# Designing a nanobody against a bacterial four helix bundle protein

The target is a four helix bundle protein from bacteria: MKHAFDYEKLDCYRLAVSVNRWFSRAGFPRGRSHLRDQGLRASDSVVCNIAEGCSKKGTVVGKSNLLTALGSAGECCAVLDCVSLSGSVEQQEKLRRIGAMLFKMSN

The starting nanobody, numbered sequentially along its chain: QVQLQESGGGLVQAGGSLRLSCAASGNIRSLNAMGWYRQAPGKEREFVAAIVFKTFIIYADSVKGRFTISRDNAKNTVYLQMNSLKPEDTAVYYCASMRHGYWGQGTQVTVSS

Structure prediction before any mutation:
């Protein structure tokens, strides 16, 4: 019911915000600012779609939001595959945790 | 319209293996996120695994280390290799396009103890 999902939503939401803040402060190599921008936009999408999907839980639209958040989490991981940054492996692990929580919520 | 067709289900003893396939056809140019769900009788459908593009792979905790999802983009096919099967894995397995909400018809997997 909503109380169980509220707790899990809070965990995945907090992780998503953490990843988002990491992207906004990450020192991408010179000439790769387009990848930083792409990753940051994707991480914004993760955060916003989790919030909207959870507020519409149990609906087709809410499920679509959570699936969009999942795709955006994958995009964040793909951006980090393109660069060698301190801390990027940790963010990818967080994104996979977010993904697992999203799948539990989206069924 | 996209059509998803699962295959490869069957009856297997605990500890055994099965490989599921999900073939996509129709208007499929943008199927970026594909996954597997399963539903046991009387239970809610639950997520099993997903692959987004080639690099983002996610597993449910209950299947990590035992199941492997993979994708052949040339064949528009997603695979689920299921090893070390347990009776708890018994369910109808559905392939899904996560981005657009398309679902297959399902394939039965039964794991006997």
């Amino acid at each position: 019911m909503k109380h169980a999902f509220d707790y899990e939503k809070l965990d995945c939401y907090r992780l998503a915000v953490s990843v988002n803040r990491w992207f906004s402060r990450a020192g991408f190599p010179r000439g790769r600012s387009h990848l930083r921008d792409q990753g940051l936009r994707a991480s914004d999408s993760v955060v916003c779609n989790i919030a909207e999907g959870c507020s519409k839980k149990g609906t087709v639209v809410g499920k679509s939001n959570l699936l969009t958040a999942l795709g955006s989490a994958g995009e964040c991981c793909a951006v980090l595959d393109c660069v060698s940054l301190s801390g990027s492996v940790e963010q990818q692990e967080k994104l996979r945790r977010i993904g697992a929580m999203l799948f539990k919520m989206s069924n | 319209q996209v059509q998803l067709q699962e295959s490869g289900g069957g009856l297997v003893q605990a500890g055994g293996s099965l490989r599921l396939s999900c073939a996509a056809s129709g208007n499929i140019r943008s199927l970026n996120a594909m996954g597997w769900y399963r539903q046991a009788p009387g239970k809610e459908r639950e997520f099993v695994a997903a692959i987004v593009f080639k690099t983002f792979i996610i597993y449910a905790d209950s299947v990590k280390g035992r199941f492997t999802i993979s994708r052949d983009n040339a064949k528009n096919t997603v695979y689920l290799q299921m090893n070390s099967l347990k009776p708890e894995d018994t369910a109808v397995y559905y392939c899904a396009s996560m981005r657009h909400g398309y679902w297959g018809q399902g394939t039965q997997v039964t794991v006997s103890s």

Every structure and binding outcome here is a computed prediction, not a measurement.

## Candidate 1

Problem: Is F56L, in the binder's CDR2 loop, predicted to strengthen, weaken or preserve binding?

Solution: It weakens binding, by this estimate. Neither design has a reliable placement on the target, so contacts cannot explain why. The starting design remains the parent, the best design so far.

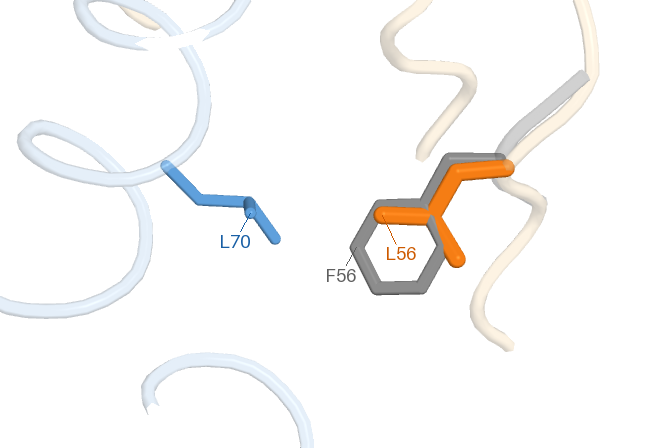
F56L near target L70, with the old binder overlaid on the new pose (old side chain gray, new orange, target residues blue). Dashes in these pictures mark polar contacts in a single prediction; the discussion ignores those that don't recur across predictions.

## Candidate 2

Problem: Does F56R reduce predicted binding?

Solution: Yes, it reduces it. An aromatic ring gives way to a flexible, positively charged side chain, but the docking is too uncertain to suggest a cause.

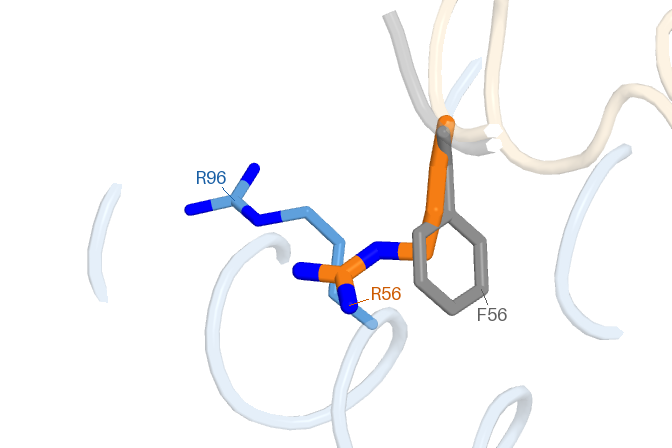
F56R near target R96, with the old binder overlaid on the new pose.

## Candidate 3

Problem: If T55I in CDR2 were the only change, would modelled binding remain the same?

Solution: No, it is expected to decrease. The swap trades a small polar side chain for a larger hydrophobic one, again with no dependable contacts to interpret.

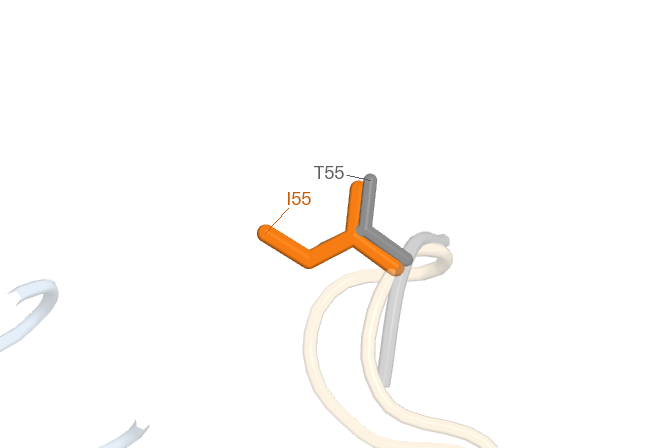
T55I, with the old binder overlaid on the new pose.

## Candidate 4

Problem: Would pairing A33I in CDR1 with I58V in CDR2 make predicted binding better or worse?

Solution: Far better, by this prediction. The binder now takes a well-defined position, with I33 against target F103 and V58 against target G99 and F103. Hydrophobic packing around that ring probably helps, though neither swap can be credited alone. Both carry forward in the new parent.

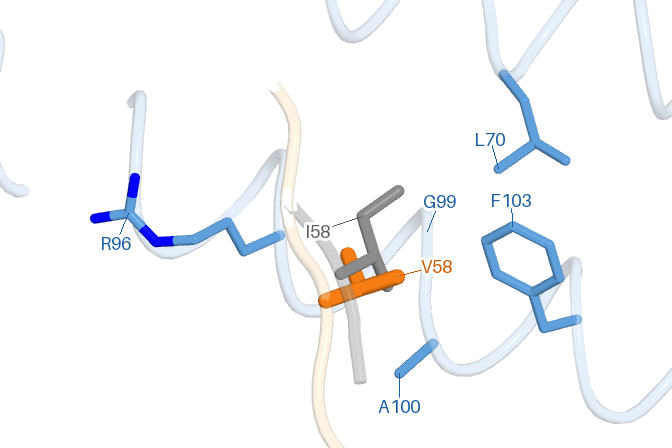
I58V among target L70, R96, G99, A100 and F103.

## Candidate 5

Problem: Is the I33V candidate predicted to bind less well than the parent?

Solution: Yes, less well. Valine still meets target F103 but, being one carbon smaller, may fill the space beside the ring less completely. The parent keeps I33.

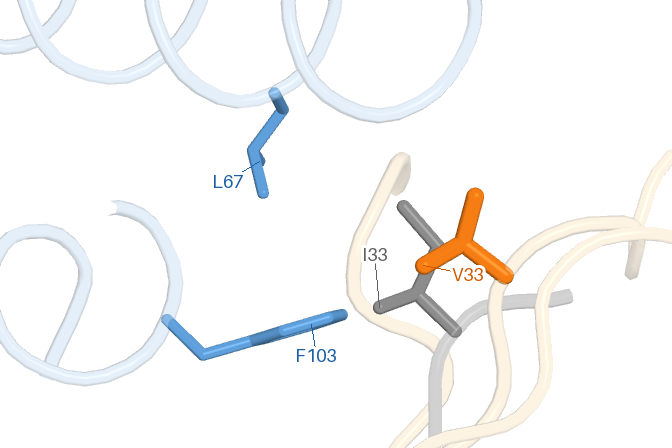
I33V beside target L67 and F103.

## Candidate 6

Problem: Are Y59R in CDR2 and G101T in CDR3 together expected to strengthen, weaken or preserve binding?

Solution: They weaken it greatly, by this estimate. In the parent, Y59 only grazes target A100 and G101 has no consistent partner, yet the candidate loses its defined placement. These contacts do not reveal which swap is responsible, and both are dropped.

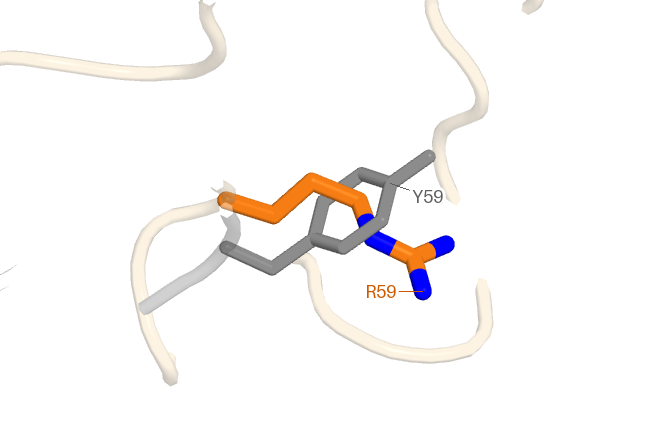
Close-up of Y59R.

## Candidate 7

Problem: Does Y59L reduce computed binding?

Solution: Yes, it reduces it. Leucine brushes target A100 much as tyrosine does, but binder framework residue Y37 no longer rests against target N107. The cost may therefore be indirect, and Y59 stays.

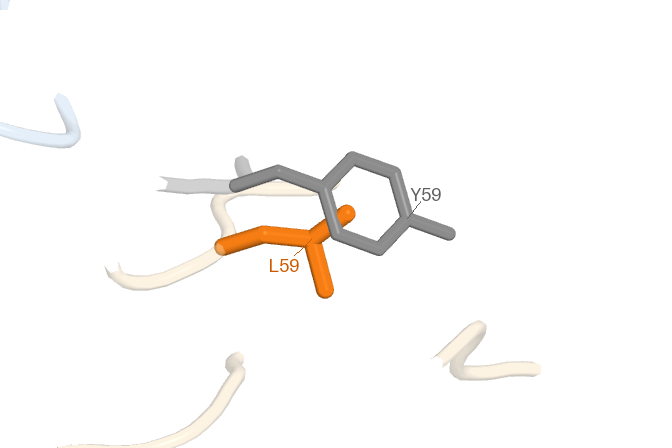
Close-up of Y59L.

## Candidate 8

Problem: If F56S were the only difference from the parent, would predicted binding remain the same?

Solution: No, it is expected to decrease. Binder F56 nestles among A73, G74, C77, L95 and R96 on the target's helices. Serine instead hydrogen-bonds to the backbone of target R96, and the binder docks differently. That bond apparently cannot replace the ring's packing, so F56 stays.

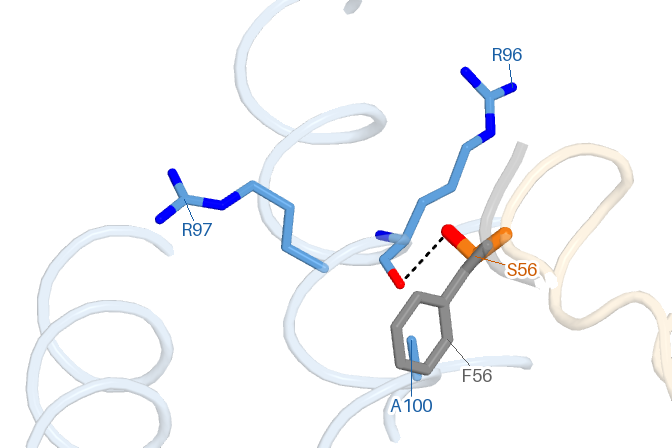
F56S near target R96, R97 and A100, with the old binder overlaid on the new pose.

## Candidate 9

Problem: Would the V58D candidate be expected to bind better or worse than the parent?

Solution: Far worse, by this prediction. Binder V58 lies against target G99 and F103, whereas aspartate yields no reliable complex. Burying a negative charge on this nonpolar patch is probably costly. V58 stays.

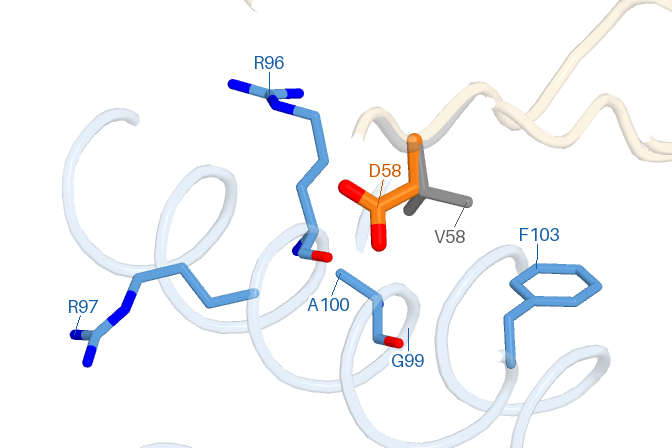
V58D overlaid on the parent's pose, near target R96, G99, A100 and F103.

## Candidate 10

Problem: Is the G101Q candidate predicted to bind less well than the parent?

Solution: Yes, far less well. Binder G101 makes no lasting target contact, yet glutamine leaves the docking uncertain. Contacts do not explain this, though CDR3 may need glycine's small size or backbone freedom. G101 stays.

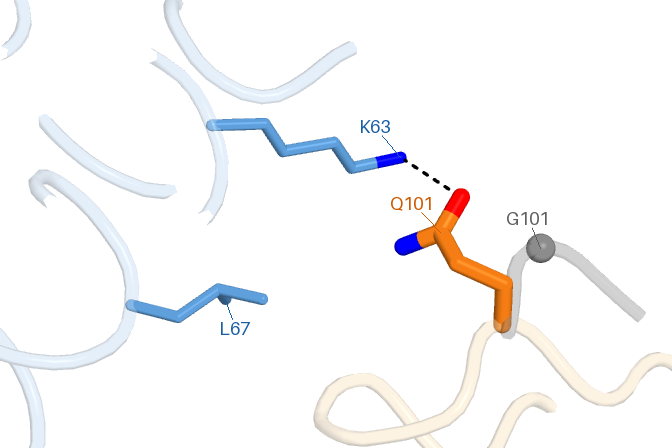
G101Q near target K63 and L67.

## Candidate 11

Problem: Is I33L expected to strengthen, weaken or preserve binding?

Solution: It weakens it sharply, by this estimate. Binder I33 presses on target F103, while the leucine candidate has no trustworthy placement. The two side chains match in size and differ in branching, which suggests that shape matters here. I33 stays.

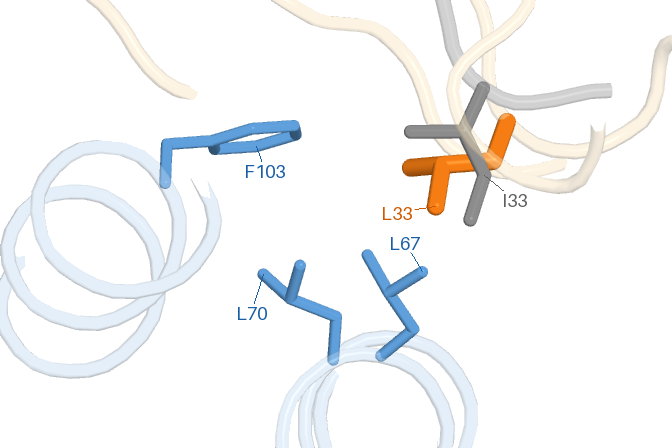
I33L beside target L67, L70 and F103.

## Candidate 12

Problem: Does F56L reduce predicted binding now that the parent carries I33 and V58?

Solution: Yes, it reduces it greatly. The swap removes the ring lodged among target A73, G74, C77, L95 and R96, and no dependable arrangement emerges. Hydrophobicity alone seems insufficient, and the swap is dropped.

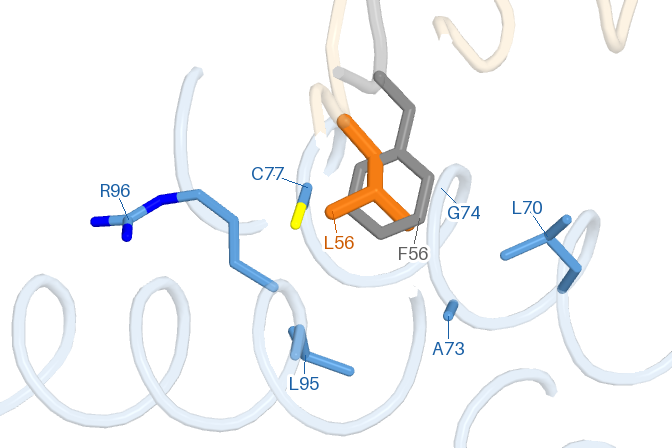
F56L among target L70, A73, G74, C77, L95 and R96.

## Candidate 13

Problem: If I57L in CDR2 were the only change, would modelled binding remain the same?

Solution: No, it is expected to increase. Both side chains merely skim target R96, so contacts do not account for the gain. Leucine might help the loop present its neighbours, F56 and V58. This candidate becomes the parent.

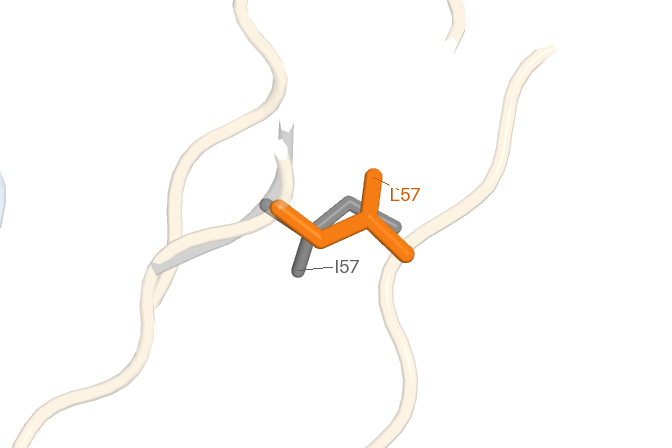
Close-up of I57L.

## Candidate 14

Problem: Would N32K in CDR1 make predicted binding better or worse?

Solution: Worse than the parent's, by this prediction. Neither asparagine nor the longer, positively charged lysine engages the target consistently, leaving the loss unexplained. N32 stays.

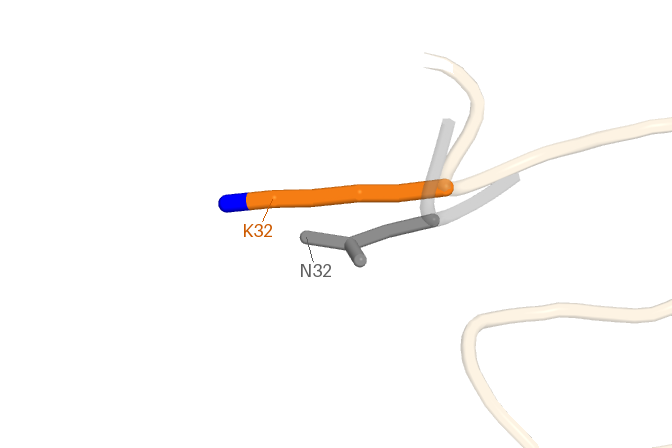
Close-up of N32K.

## Candidate 15

Problem: With binder L57 in place, is the F56L candidate predicted to bind less well than the parent?

Solution: Yes, far less well. Leucine still reaches target A73, G74, C77 and R96 but misses L95, and binder Y37 loses its packing against target N107. Meanwhile, binder F53 settles onto target G74, and binder T55 hydrogen-bonds to that glycine's backbone and leans on target A78. These gains apparently cannot offset the losses, so F56 stays.

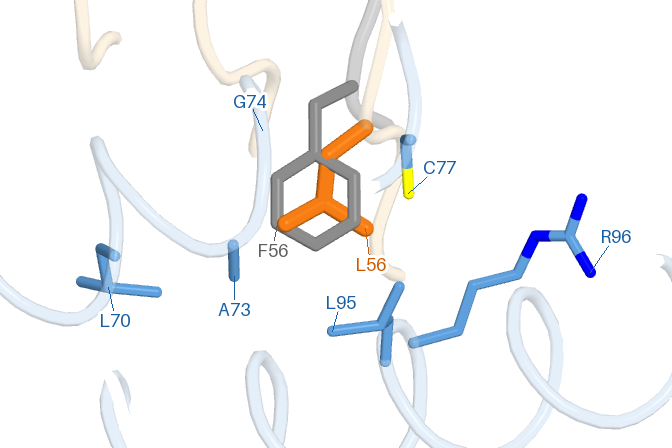
F56L beside target L70, A73, G74, C77, L95 and R96.

## Candidate 16

Problem: Are F56Y and Y59L together expected to strengthen, weaken or preserve binding?

Solution: They weaken it greatly, by this estimate. The parent seats F56 against the target's helices and brings Y59 just within reach of target A100, but the candidate cannot be placed reliably. Tyrosine's hydroxyl may suit the largely nonpolar site poorly. However, Y59L alone lowers predicted binding in an earlier parent, so the blame cannot be assigned. Both are dropped.

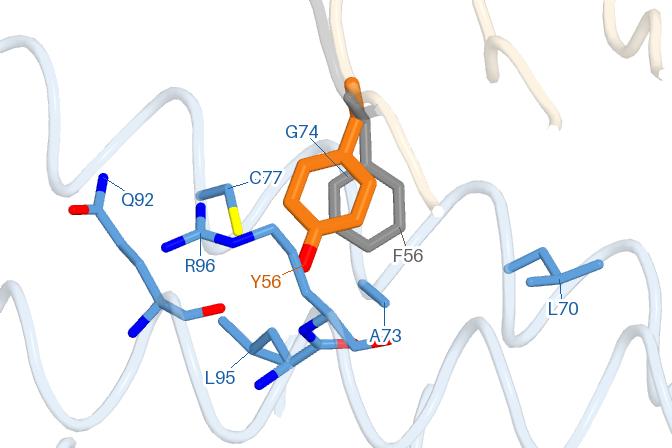
F56Y overlaid on the parent's pose, near target A73, G74, C77, Q92, L95 and R96.

## Candidate 17

Problem: Does F53G in CDR2 reduce computed binding?

Solution: No, it increases predicted binding greatly. Binder F53 only brushes target G71, and glycine has no regular partner, so no new contact at this position explains the gain. Removing the bulky ring or freeing the backbone may let CDR2 sit more snugly. This candidate becomes the parent.

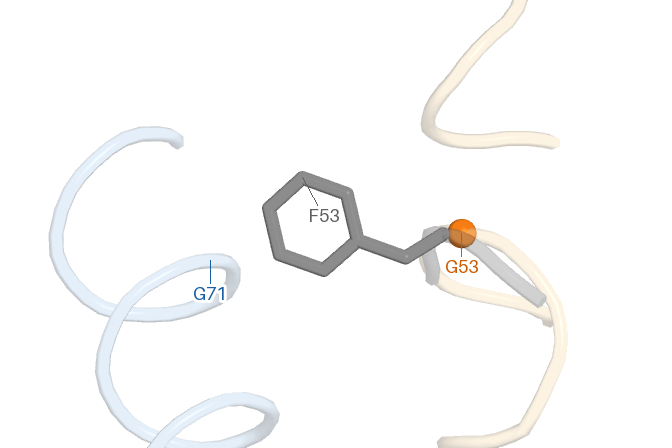
F53G near target G71.

## Candidate 18

Problem: If F56N were the only difference from the parent, would predicted binding remain the same?

Solution: No, it is expected to fall steeply. Binder F56 still lies against target A73, G74, C77, L95 and R96 in the parent, while asparagine leaves the complex ill-defined. A small polar amide is probably a poor substitute for the ring, and F56 stays.

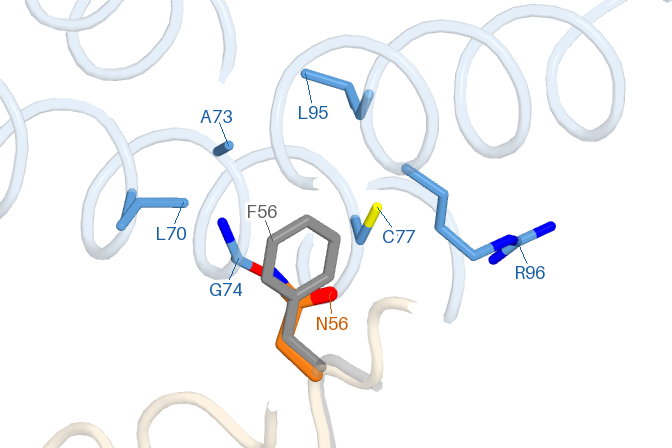
F56N overlaid on the parent's pose, among target L70, A73, G74, C77, L95 and R96.

## What the target wants

The best design is candidate 17, which carries A33I, F53G, I57L and I58V and is predicted to bind far better than the start, with a confidently modelled interface.

Its sequence: QVQLQESGGGLVQAGGSLRLSCAASGNIRSLNIMGWYRQAPGKEREFVAAIVGKTFLVYADSVKGRFTISRDNAKNTVYLQMNSLKPEDTAVYYCASMRHGYWGQGTQVTVSS

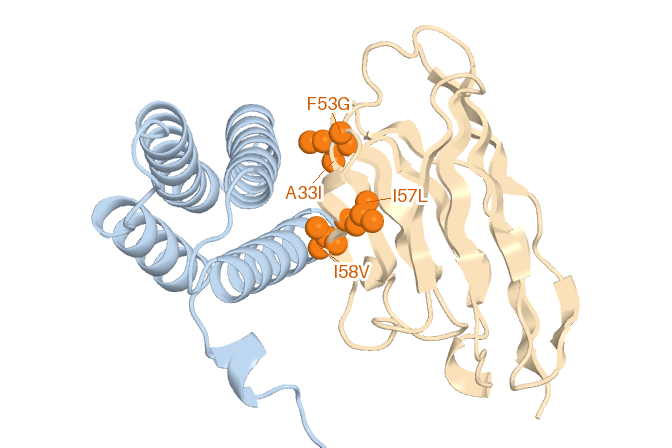
The final complex, with the target pale blue, the binder pale orange and side chains that differ from the start as orange spheres.

The predictions favor a hydrophobic cradle around target F103, formed by binder I33, F47, A50, V52, V58 and M98. Isoleucine does best of the residues tried at position 33, where it joins binder R99 in contacting target L67. Position 58 suits the compact, nonpolar valine, which also covers target G99 and A100.

They also favor phenylalanine at binder position 56, set among target A73, G74, C77, L95 and R96. Every candidate that replaces it is predicted to bind worse.

The framework extends the modelled interface, although no swap tests it. Binder F47 lies against target A100 and K104, binder Y37 hydrogen-bonds to the backbone of target F103 and rests on target N107, and binder R45 hydrogen-bonds to that same asparagine.

Among binder positions with little direct contact, the predictions favor glycine at 53 and 101, leucine at 57, and keeping N32 and Y59. They argue against shrinking or rebranching I33, putting a negative charge at 58, or giving up the ring at 56, even in exchange for new hydrogen bonds.